The starting design was a nanobody directed at a TonB C-terminal domain-containing protein from Myxococcota.

Target sequence: MRARQCLCAAGLVLLAGCAHGSSSSAKASARQAVVEAKLPELQSCWSELPADQRTRAGSLLFAVDIRRNGAVDWVTLEVDELGVPALSACAVRRIKRWRFPEDRRQTIQFGVGFAP

Starting nanobody: EVQLVESGGGLVQAGDSLRLSCTASGRTPGIQAAAWFRQAPGKEREFVSVIVWVLGITDYADSVRGRFSISADSAKNTVYLQMNSLKPEDTAVYYCAVGSFYLFDLLRSESGYSHWGQGTQVTVSS

The predicted pose of the binder on its target:
């Protein structure tokens, strides 16, 4: 990935102050890596459901508020195509324990699918 | 392992249309997002278009908006890129990429996708 050119005031580029664009992209990729590594926890929520609750494919979309220190503050289920309370409750509990790289406080959204 | 095969590339004239296909095979545990990227000679790979599979959300790079259209056929595990009004600057290798999950912040980014096709060449002559 190429760092975005940040031009502060003319003729003055402070490395620390002008790296936010590339730092933002690298940190987004690091957050992606956390979610990817933790997907098995969500799959466990699915596989532990009774068989009669795992009969349809569907997607869940989460909004996750991440504190500056990387801890998850709150999780909101934005889209629930499956409507299985045990699944979404399990997923929210797992996501609340995740830890992200330190960055600004921010909310990210991610979607994940499940299938029989 | 997911395998992606792009097809539909070729040599065309400016103003022509082409339709690219990307078919996923192997273990396909619920592809949630698919995207097209392209790389012109001597340039970095750039985002072209994305579709979020179940939600039907689509997005396009400004350079192709209004000319290209992405769609999906979930029954066939296939994503399509309809490319109309082709220009010489559209000449590139086009790559299909997919993910079993997605982050909104990375829908336009290469790092948002874990599985990539080998590419199909599109050449537009003037």
């Amino acid at each position: 990935m190429r760092a975005r050119q940040c031009l502060c005031a003319a003729g003055l580029v402070l490395l620390a102050g002008c790296a936010h664009g590339s730092s933002s992209s690298a940190k987004a990729s690091a957050r992606q890596a956390v979610v990817e590594a933790k997907l098995p926890e969500l799959q466990s929520c699915w596989s532990e459901l009774p068989a009669d609750q795992r009969t349809r494919a569907g997607s869940l979309l989460f909004a996750v508020d991440i504190r500056r220190n990387g801890a998850v503050d709150w999780v909101t289920l934005e889209v629930d195509e499956l409507g299985v309370p045990a699944l979404s409750a399990c997923a929210v509990r797992r996501i609340k324990r995740w830890r992200f790289p330190e960055d600004r406080r921010q909310t990210i959204q991610f979607g994940v699918g499940f299938a029989p | 392992e997911v395998q992606l095969v792009e097809s539909g590339g070729g040599l065309v004239q400016a103003g022509d249309s082409l339709r690219l296909s990307c078919t996923a095979s192997g273990r396909t545990p619920g592809i949630q997002a698919a995207a097209w990227f392209r790389q012109a000679p001597g340039k970095e790979r750039e985002f072209v278009s994305v579709i979020v599979w179940v939600l039907g959300i689509t997005d396009y790079a400004d350079s192709v908006r209004g000319r290209f259209s992405i769609s999906a056929d979930s029954a066939k595990n296939t994503v399509y890129l309809q490319m109309n009004s082709l220009k010489p600057e559209d000449t590139a290798v086009y790559y299909c990429a997919v993910g079993s999950f997605y982050l909104f912040d990375l829908l336009r980014s290469e790092s948002g996708y874990s599985h990539w096709g080998q590419g199909t060449q599109v050449t537009v002559s003037s």

Residues are numbered sequentially along each chain, not by an antibody scheme. All structures and outcomes here came from prediction, and none from an assay.

The binder's CDR3 lay between a target helix and strand. Binder Y102 and F104 made backbone hydrogen bonds with target G111 and Q109 on the strand, while binder F101, L103 and L106 rested against the helix. Binder D105 formed a salt bridge with target R31, and CDR1 and CDR2 added contacts around target S59. Each variant was compared with the reference, the best design up to that point.

## Variant 1: position 101

Substituting F to R at position 101, in CDR3, made predicted affinity fall sharply. The phenyl ring had nestled among target Q32, V35, E36, L39 and V112, and the variant could not be placed reliably. This largely nonpolar patch probably accommodated a charge poorly, even with E36 nearby.

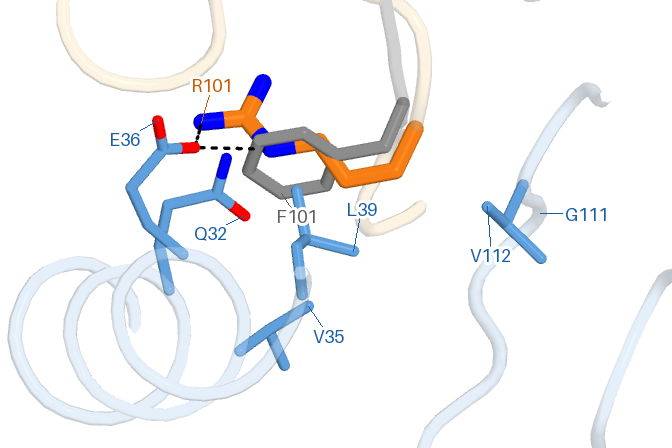
F to R at position 101 near target V35, E36 and L39, with the old side chain gray, the new one orange and target residues blue. Here and below, any dashes link polar atoms that lie close in one sampled model; only those that persist from model to model count as bonds in the text.

## Variant 2: positions 101, 111, 112 and 114

Four CDR3 substitutions, F to L at position 101, S to N at 111, G to Y at 112 and S to A at 114, were predicted to weaken binding greatly. No dependable pose emerged. Leucine may have underfilled the phenylalanine's site, but binder S111 and G112 had also hydrogen-bonded to the target helix, so the cause remained open.

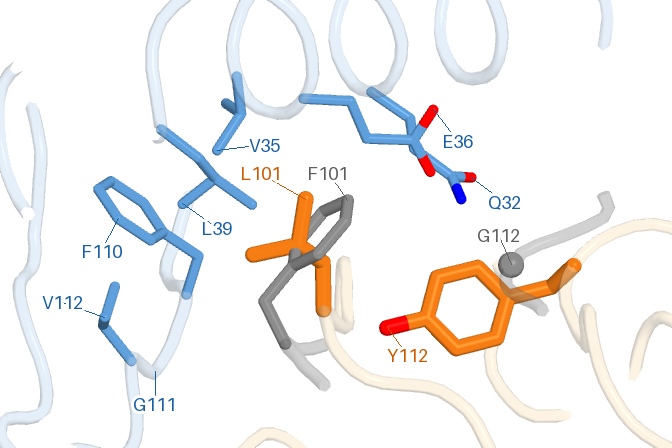
F to L at position 101 and G to Y at 112, near target Q32, V35 and L39.

## Variant 3: positions 57, 102, 103 and 114

I to R at position 57 in CDR2 accompanied Y to W at 102, L to V at 103 and S to D at 114 in CDR3. The variant came out far behind in the prediction, with an uncertain pose. Binder L103 had reached target R31, Q32, V35 and F110, which the shorter valine might not span, although its effect was not isolated.

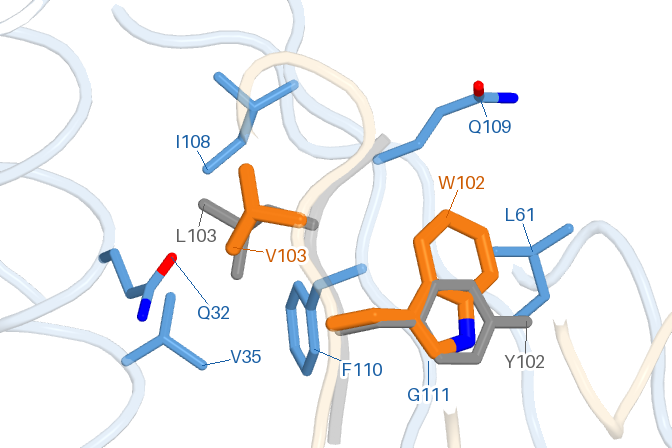
Y to W at position 102 and L to V at 103, with target V35, L61 and F110.

## Variant 4: positions 102, 104, 106 and 111

With Y to Q at position 102, F to N at 104, L to F at 106 and S to I at 111, all in CDR3, the modelled interaction got much weaker. Binder Y102 and F104 had both leaned on target L61. Replacing them with polar amides plausibly removed that nonpolar cover, but there was no trustworthy pose to check.

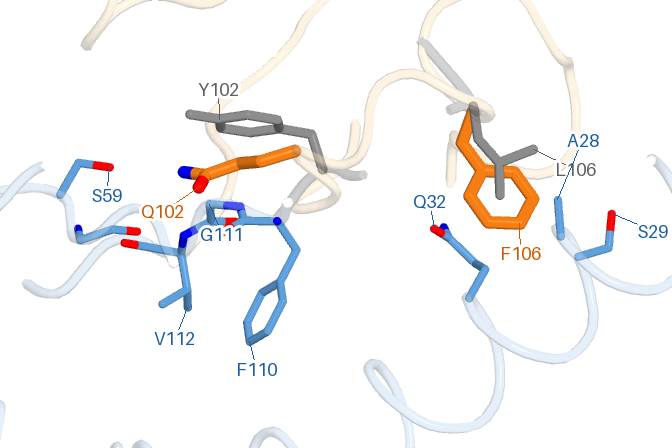
Y to Q at position 102 and L to F at 106, laid onto the earlier design's pose near target A28, Q32 and G111.

## Variant 5: positions 104 and 112

A variant carrying F to D at position 104 and G to Y at 112 was predicted to bind far worse. Binder D104 kept the backbone bond to target Q109 but no longer reached L61. Hydrogen bonds from binder positions 111 and 112 to target S29 and Q32 also disappeared, and CDR1 and CDR2 contacts rearranged. Either substitution could have been responsible.

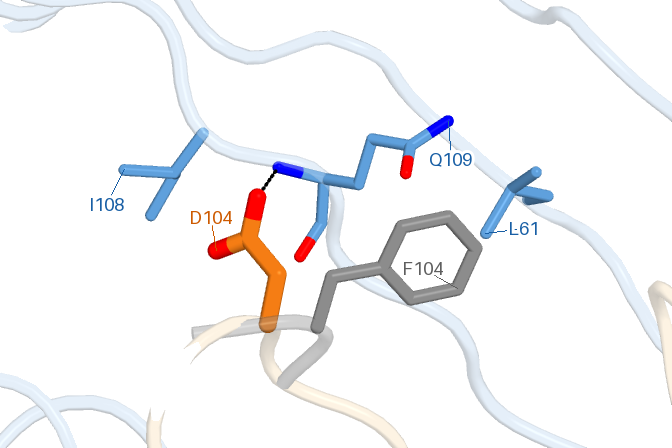
F to D at position 104, beside target L61, I108 and Q109.

## Variant 6: position 102

On its own, Y to K at position 102 caused a large drop in predicted affinity and left the pose unresolved. Tyrosine had lain against target L61 and G111. Lysine can make the same backbone bond, so the loss more likely reflected trading a flat ring for a flexible, charged chain.

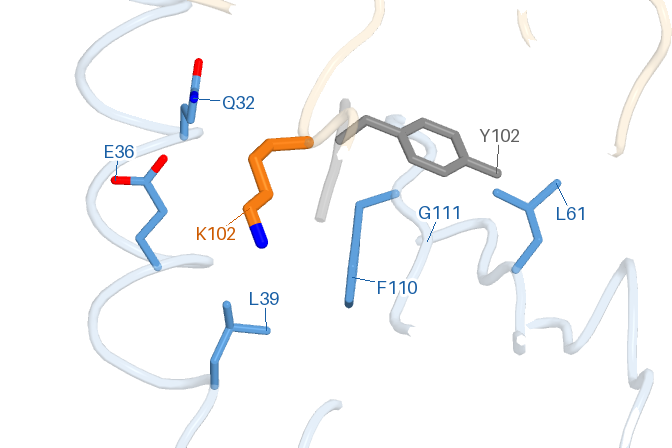
Y to K at position 102, with target L61, F110 and G111.

## Variant 7: positions 54, 106, 111 and 114

V to I at position 54 in CDR2 joined L to G at 106, S to G at 111 and S to V at 114 in CDR3, and predicted affinity fell. Binder I54 touched target V79 and E81, where valine had touched S59 and E81. Along the target helix, packing at A28 and hydrogen bonds to S29 and Q32 were lost. A new backbone bond between binder S100 and target G113 apparently did not compensate.

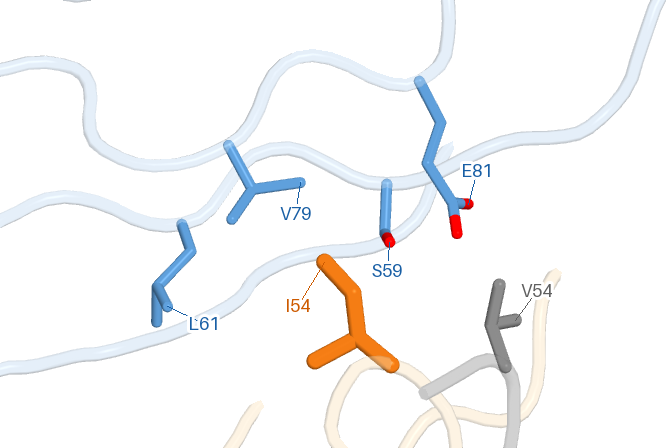
V to I at position 54, among target S59, L61, V79 and E81.

## Variant 8: positions 101, 102, 104 and 112

Combining F to T at position 101, Y to F at 102, F to P at 104 and G to N at 112 made the modelled interaction far weaker. With no reliable pose, only chemistry suggested why. Threonine is much smaller than the ring it replaced, and proline lacks a backbone NH, which could have disrupted pairing with target Q109.

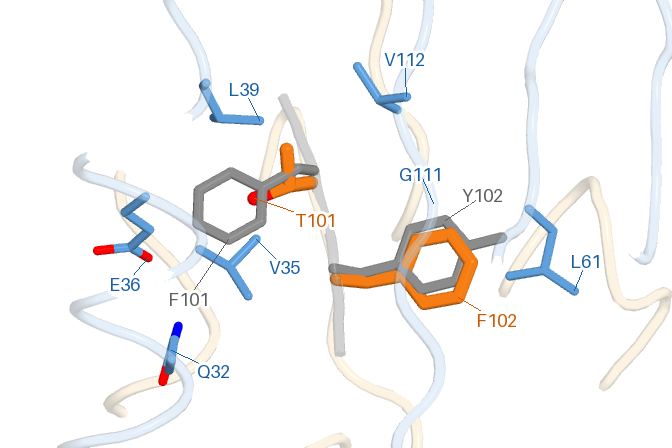
F to T at position 101 and Y to F at 102, near target V35, L39 and L61.

## Variant 9: position 103

The single substitution L to H at position 103 was predicted to weaken binding severely, and the binder's placement became uncertain. Leucine had fitted between the target's helix and strand, against V35 and F110. A rigid, polar imidazole was probably a poor match for that hydrophobic seam.

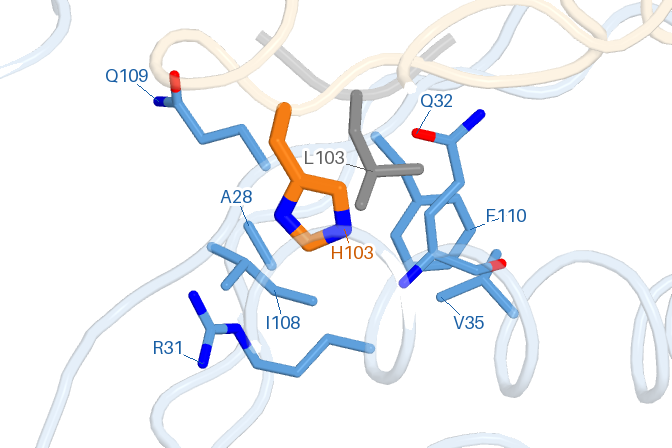
L to H at position 103, with target R31, V35 and F110.

## Variant 10: position 105

Changing D to S at position 105, in CDR3, put the design far behind in the prediction. The salt bridge to target R31 vanished, and serine made no lasting contact in its place. The charge pair therefore appeared to be an important anchor.

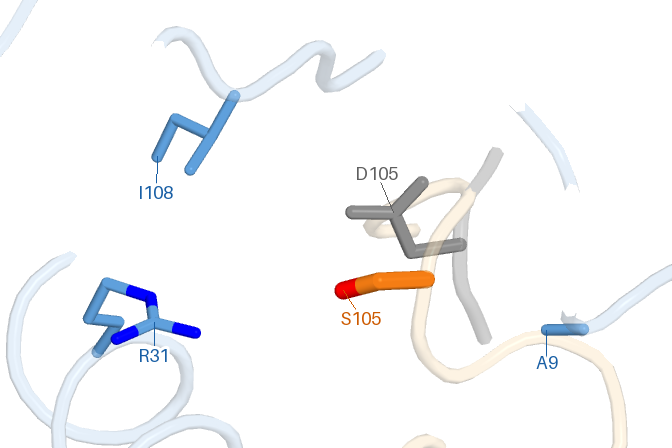
D to S at position 105, near target R31 and I108.

## Variant 11: positions 32 and 103

After Q to Y at position 32 in CDR1 and L to Q at 103 in CDR3, predicted affinity fell steeply, and no credible pose remained. Binder Q32 had hydrogen-bonded to target S59, so either substitution might have mattered. The result was consistent with position 103 needing a nonpolar side chain.

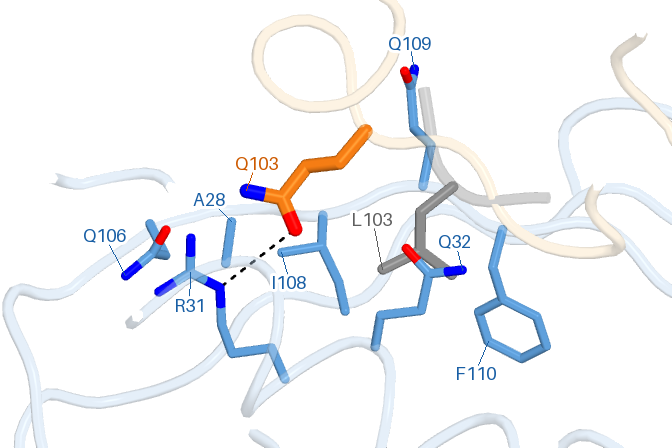
L to Q at position 103, beside target R31, Q32 and F110.

## Variant 12: position 33

With A to V at position 33, in CDR1, the nanobody was predicted to bind better. Neither residue made a persistent target contact, so the contacts did not explain the gain. This variant became the reference, carrying V33 forward.

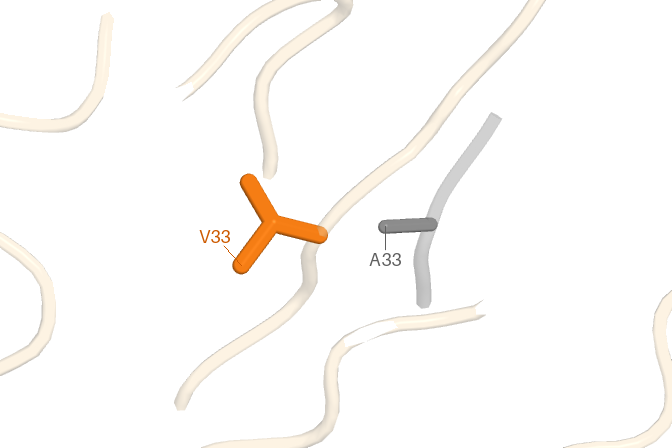
A to V at position 33, with no target residue close enough to draw.

## Variant 13: positions 55 and 102

Pairing L to W at position 55 in CDR2 with Y to H at 102 left the modelled interaction much weaker and the pose in doubt. Binder L55 had touched target V79, where tryptophan may have been too bulky. Histidine may also have covered target L61 less well than tyrosine.

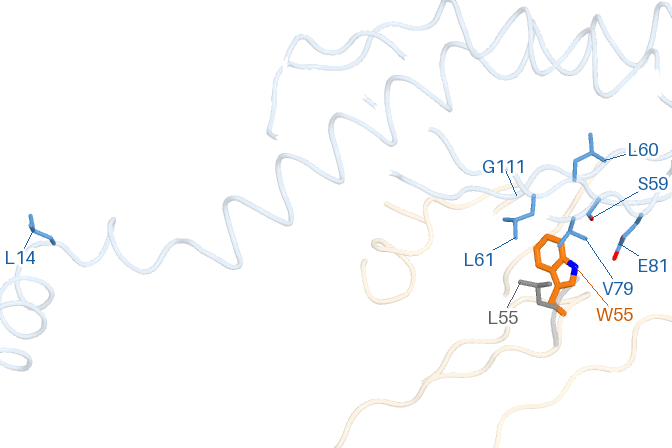
L to W at position 55, near target L61, V79 and E81.

## Variant 14: positions 102, 104, 106 and 107

The CDR3 substitutions Y to W at position 102, F to L at 104, L to T at 106 and L to I at 107 left predicted affinity about level. The pose shifted, but both backbone bonds to the strand survived, and binder W102 still covered target L61. Binder T106 added a hydrogen bond to target Q32, while binder L104 and L103 lost touch with target L61 and R31, respectively. Gains and losses may have cancelled, and the reference was kept.

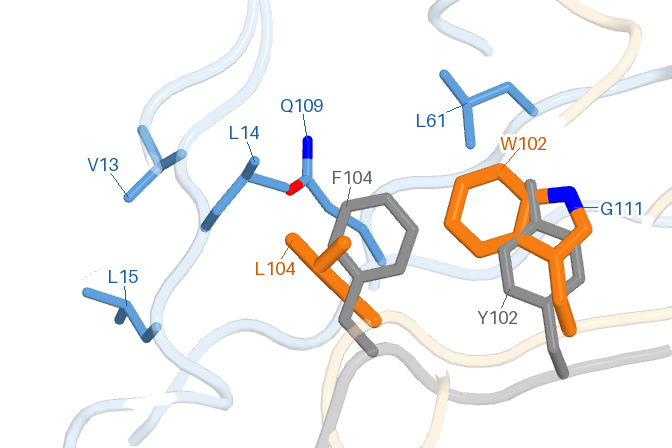
Y to W at position 102 and F to L at 104, with target L61, Q109 and G111.

## Variant 15: positions 101, 102, 104 and 106

Together, F to W at position 101, Y to F at 102, F to Y at 104 and L to M at 106 were predicted to strengthen binding. Binder W101 kept the old ring's contacts and also reached target F110, while binder M106 added target S29. Binder F102 behaved like its predecessor, and Y104 kept its backbone bond but left target L61, which binder V54 now touched. Fuller packing may explain the gain, though no substitution was isolated. All four passed into the new reference.

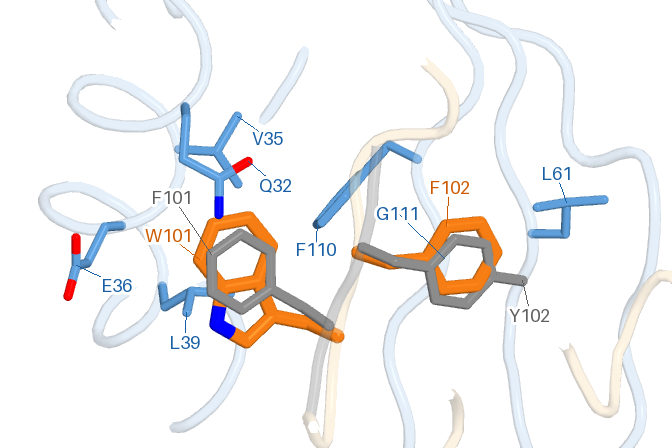
F to W at position 101 and Y to F at 102, among target V35, L39, L61 and F110.

## Variant 16: positions 29 and 99

With P to S at position 29 in CDR1 and G to A at 99 in CDR3, predicted affinity rose, and both were kept. Binder position 29 only grazed the target near A115 before and after, and position 99 made no sustained contact. Binder Q32 picked up packing against target V112. An indirect effect on loop shape was possible, but the contacts explained little.

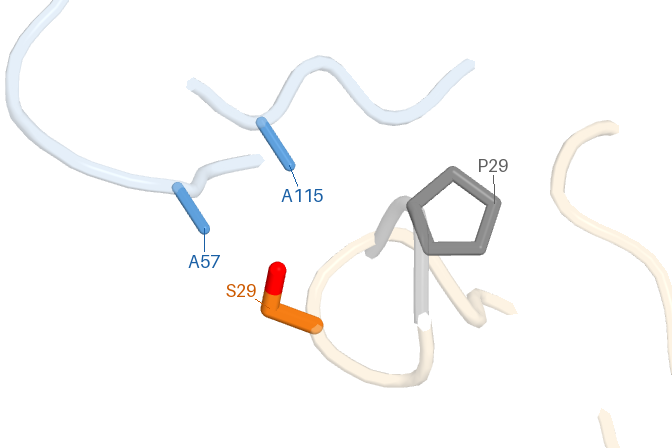
P to S at position 29 near target A57 and A115, with the old binder laid onto the new pose.

## The resulting design and the target's preferences

Variant 16 was the best overall and was predicted to bind far better than the start. Its confidently modelled complex carried the binder substitutions S29, V33, A99, W101, F102, Y104 and M106.

Final nanobody: EVQLVESGGGLVQAGDSLRLSCTASGRTSGIQVAAWFRQAPGKEREFVSVIVWVLGITDYADSVRGRFSISADSAKNTVYLQMNSLKPEDTAVYYCAVASWFLYDMLRSESGYSHWGQGTQVTVSS

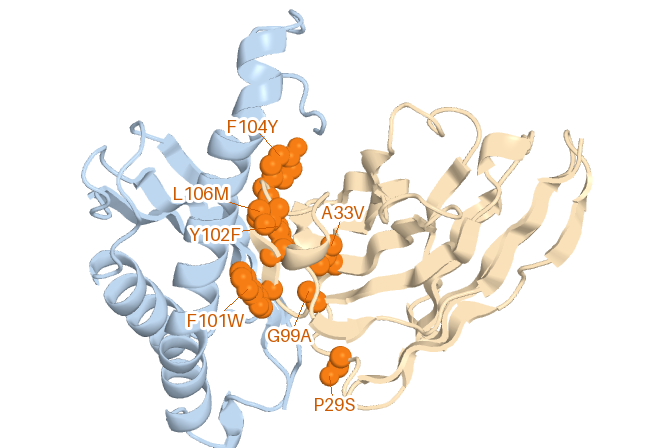
The whole final complex, with the target pale blue, the binder pale orange and side chains that differ from the start as orange spheres.

The predictions favored a CDR3 that paired its backbone with target Q109, G111 and G113 while filling the space beside the helix. On the binder, that meant a large aromatic at 101, a largely nonpolar ring at 102, leucine at 103 and aspartate at 105 facing target R31. Positions 104 and 106 allowed more variety within combined substitutions: F, L or Y at the former, and L, T or M at the latter. Binder Q32, V54 and L55 supported this core around target S59 and L61, and small substitutions with little or no target contact also raised predicted affinity.

The predictions disfavored positive charge at binder positions 101 and 102, polar residues at 103 and loss of the salt bridge. Less certainly, because those substitutions never came alone, they also argued against small polar residues or proline at 104 and against disturbing binder S111 and G112 beside the target helix.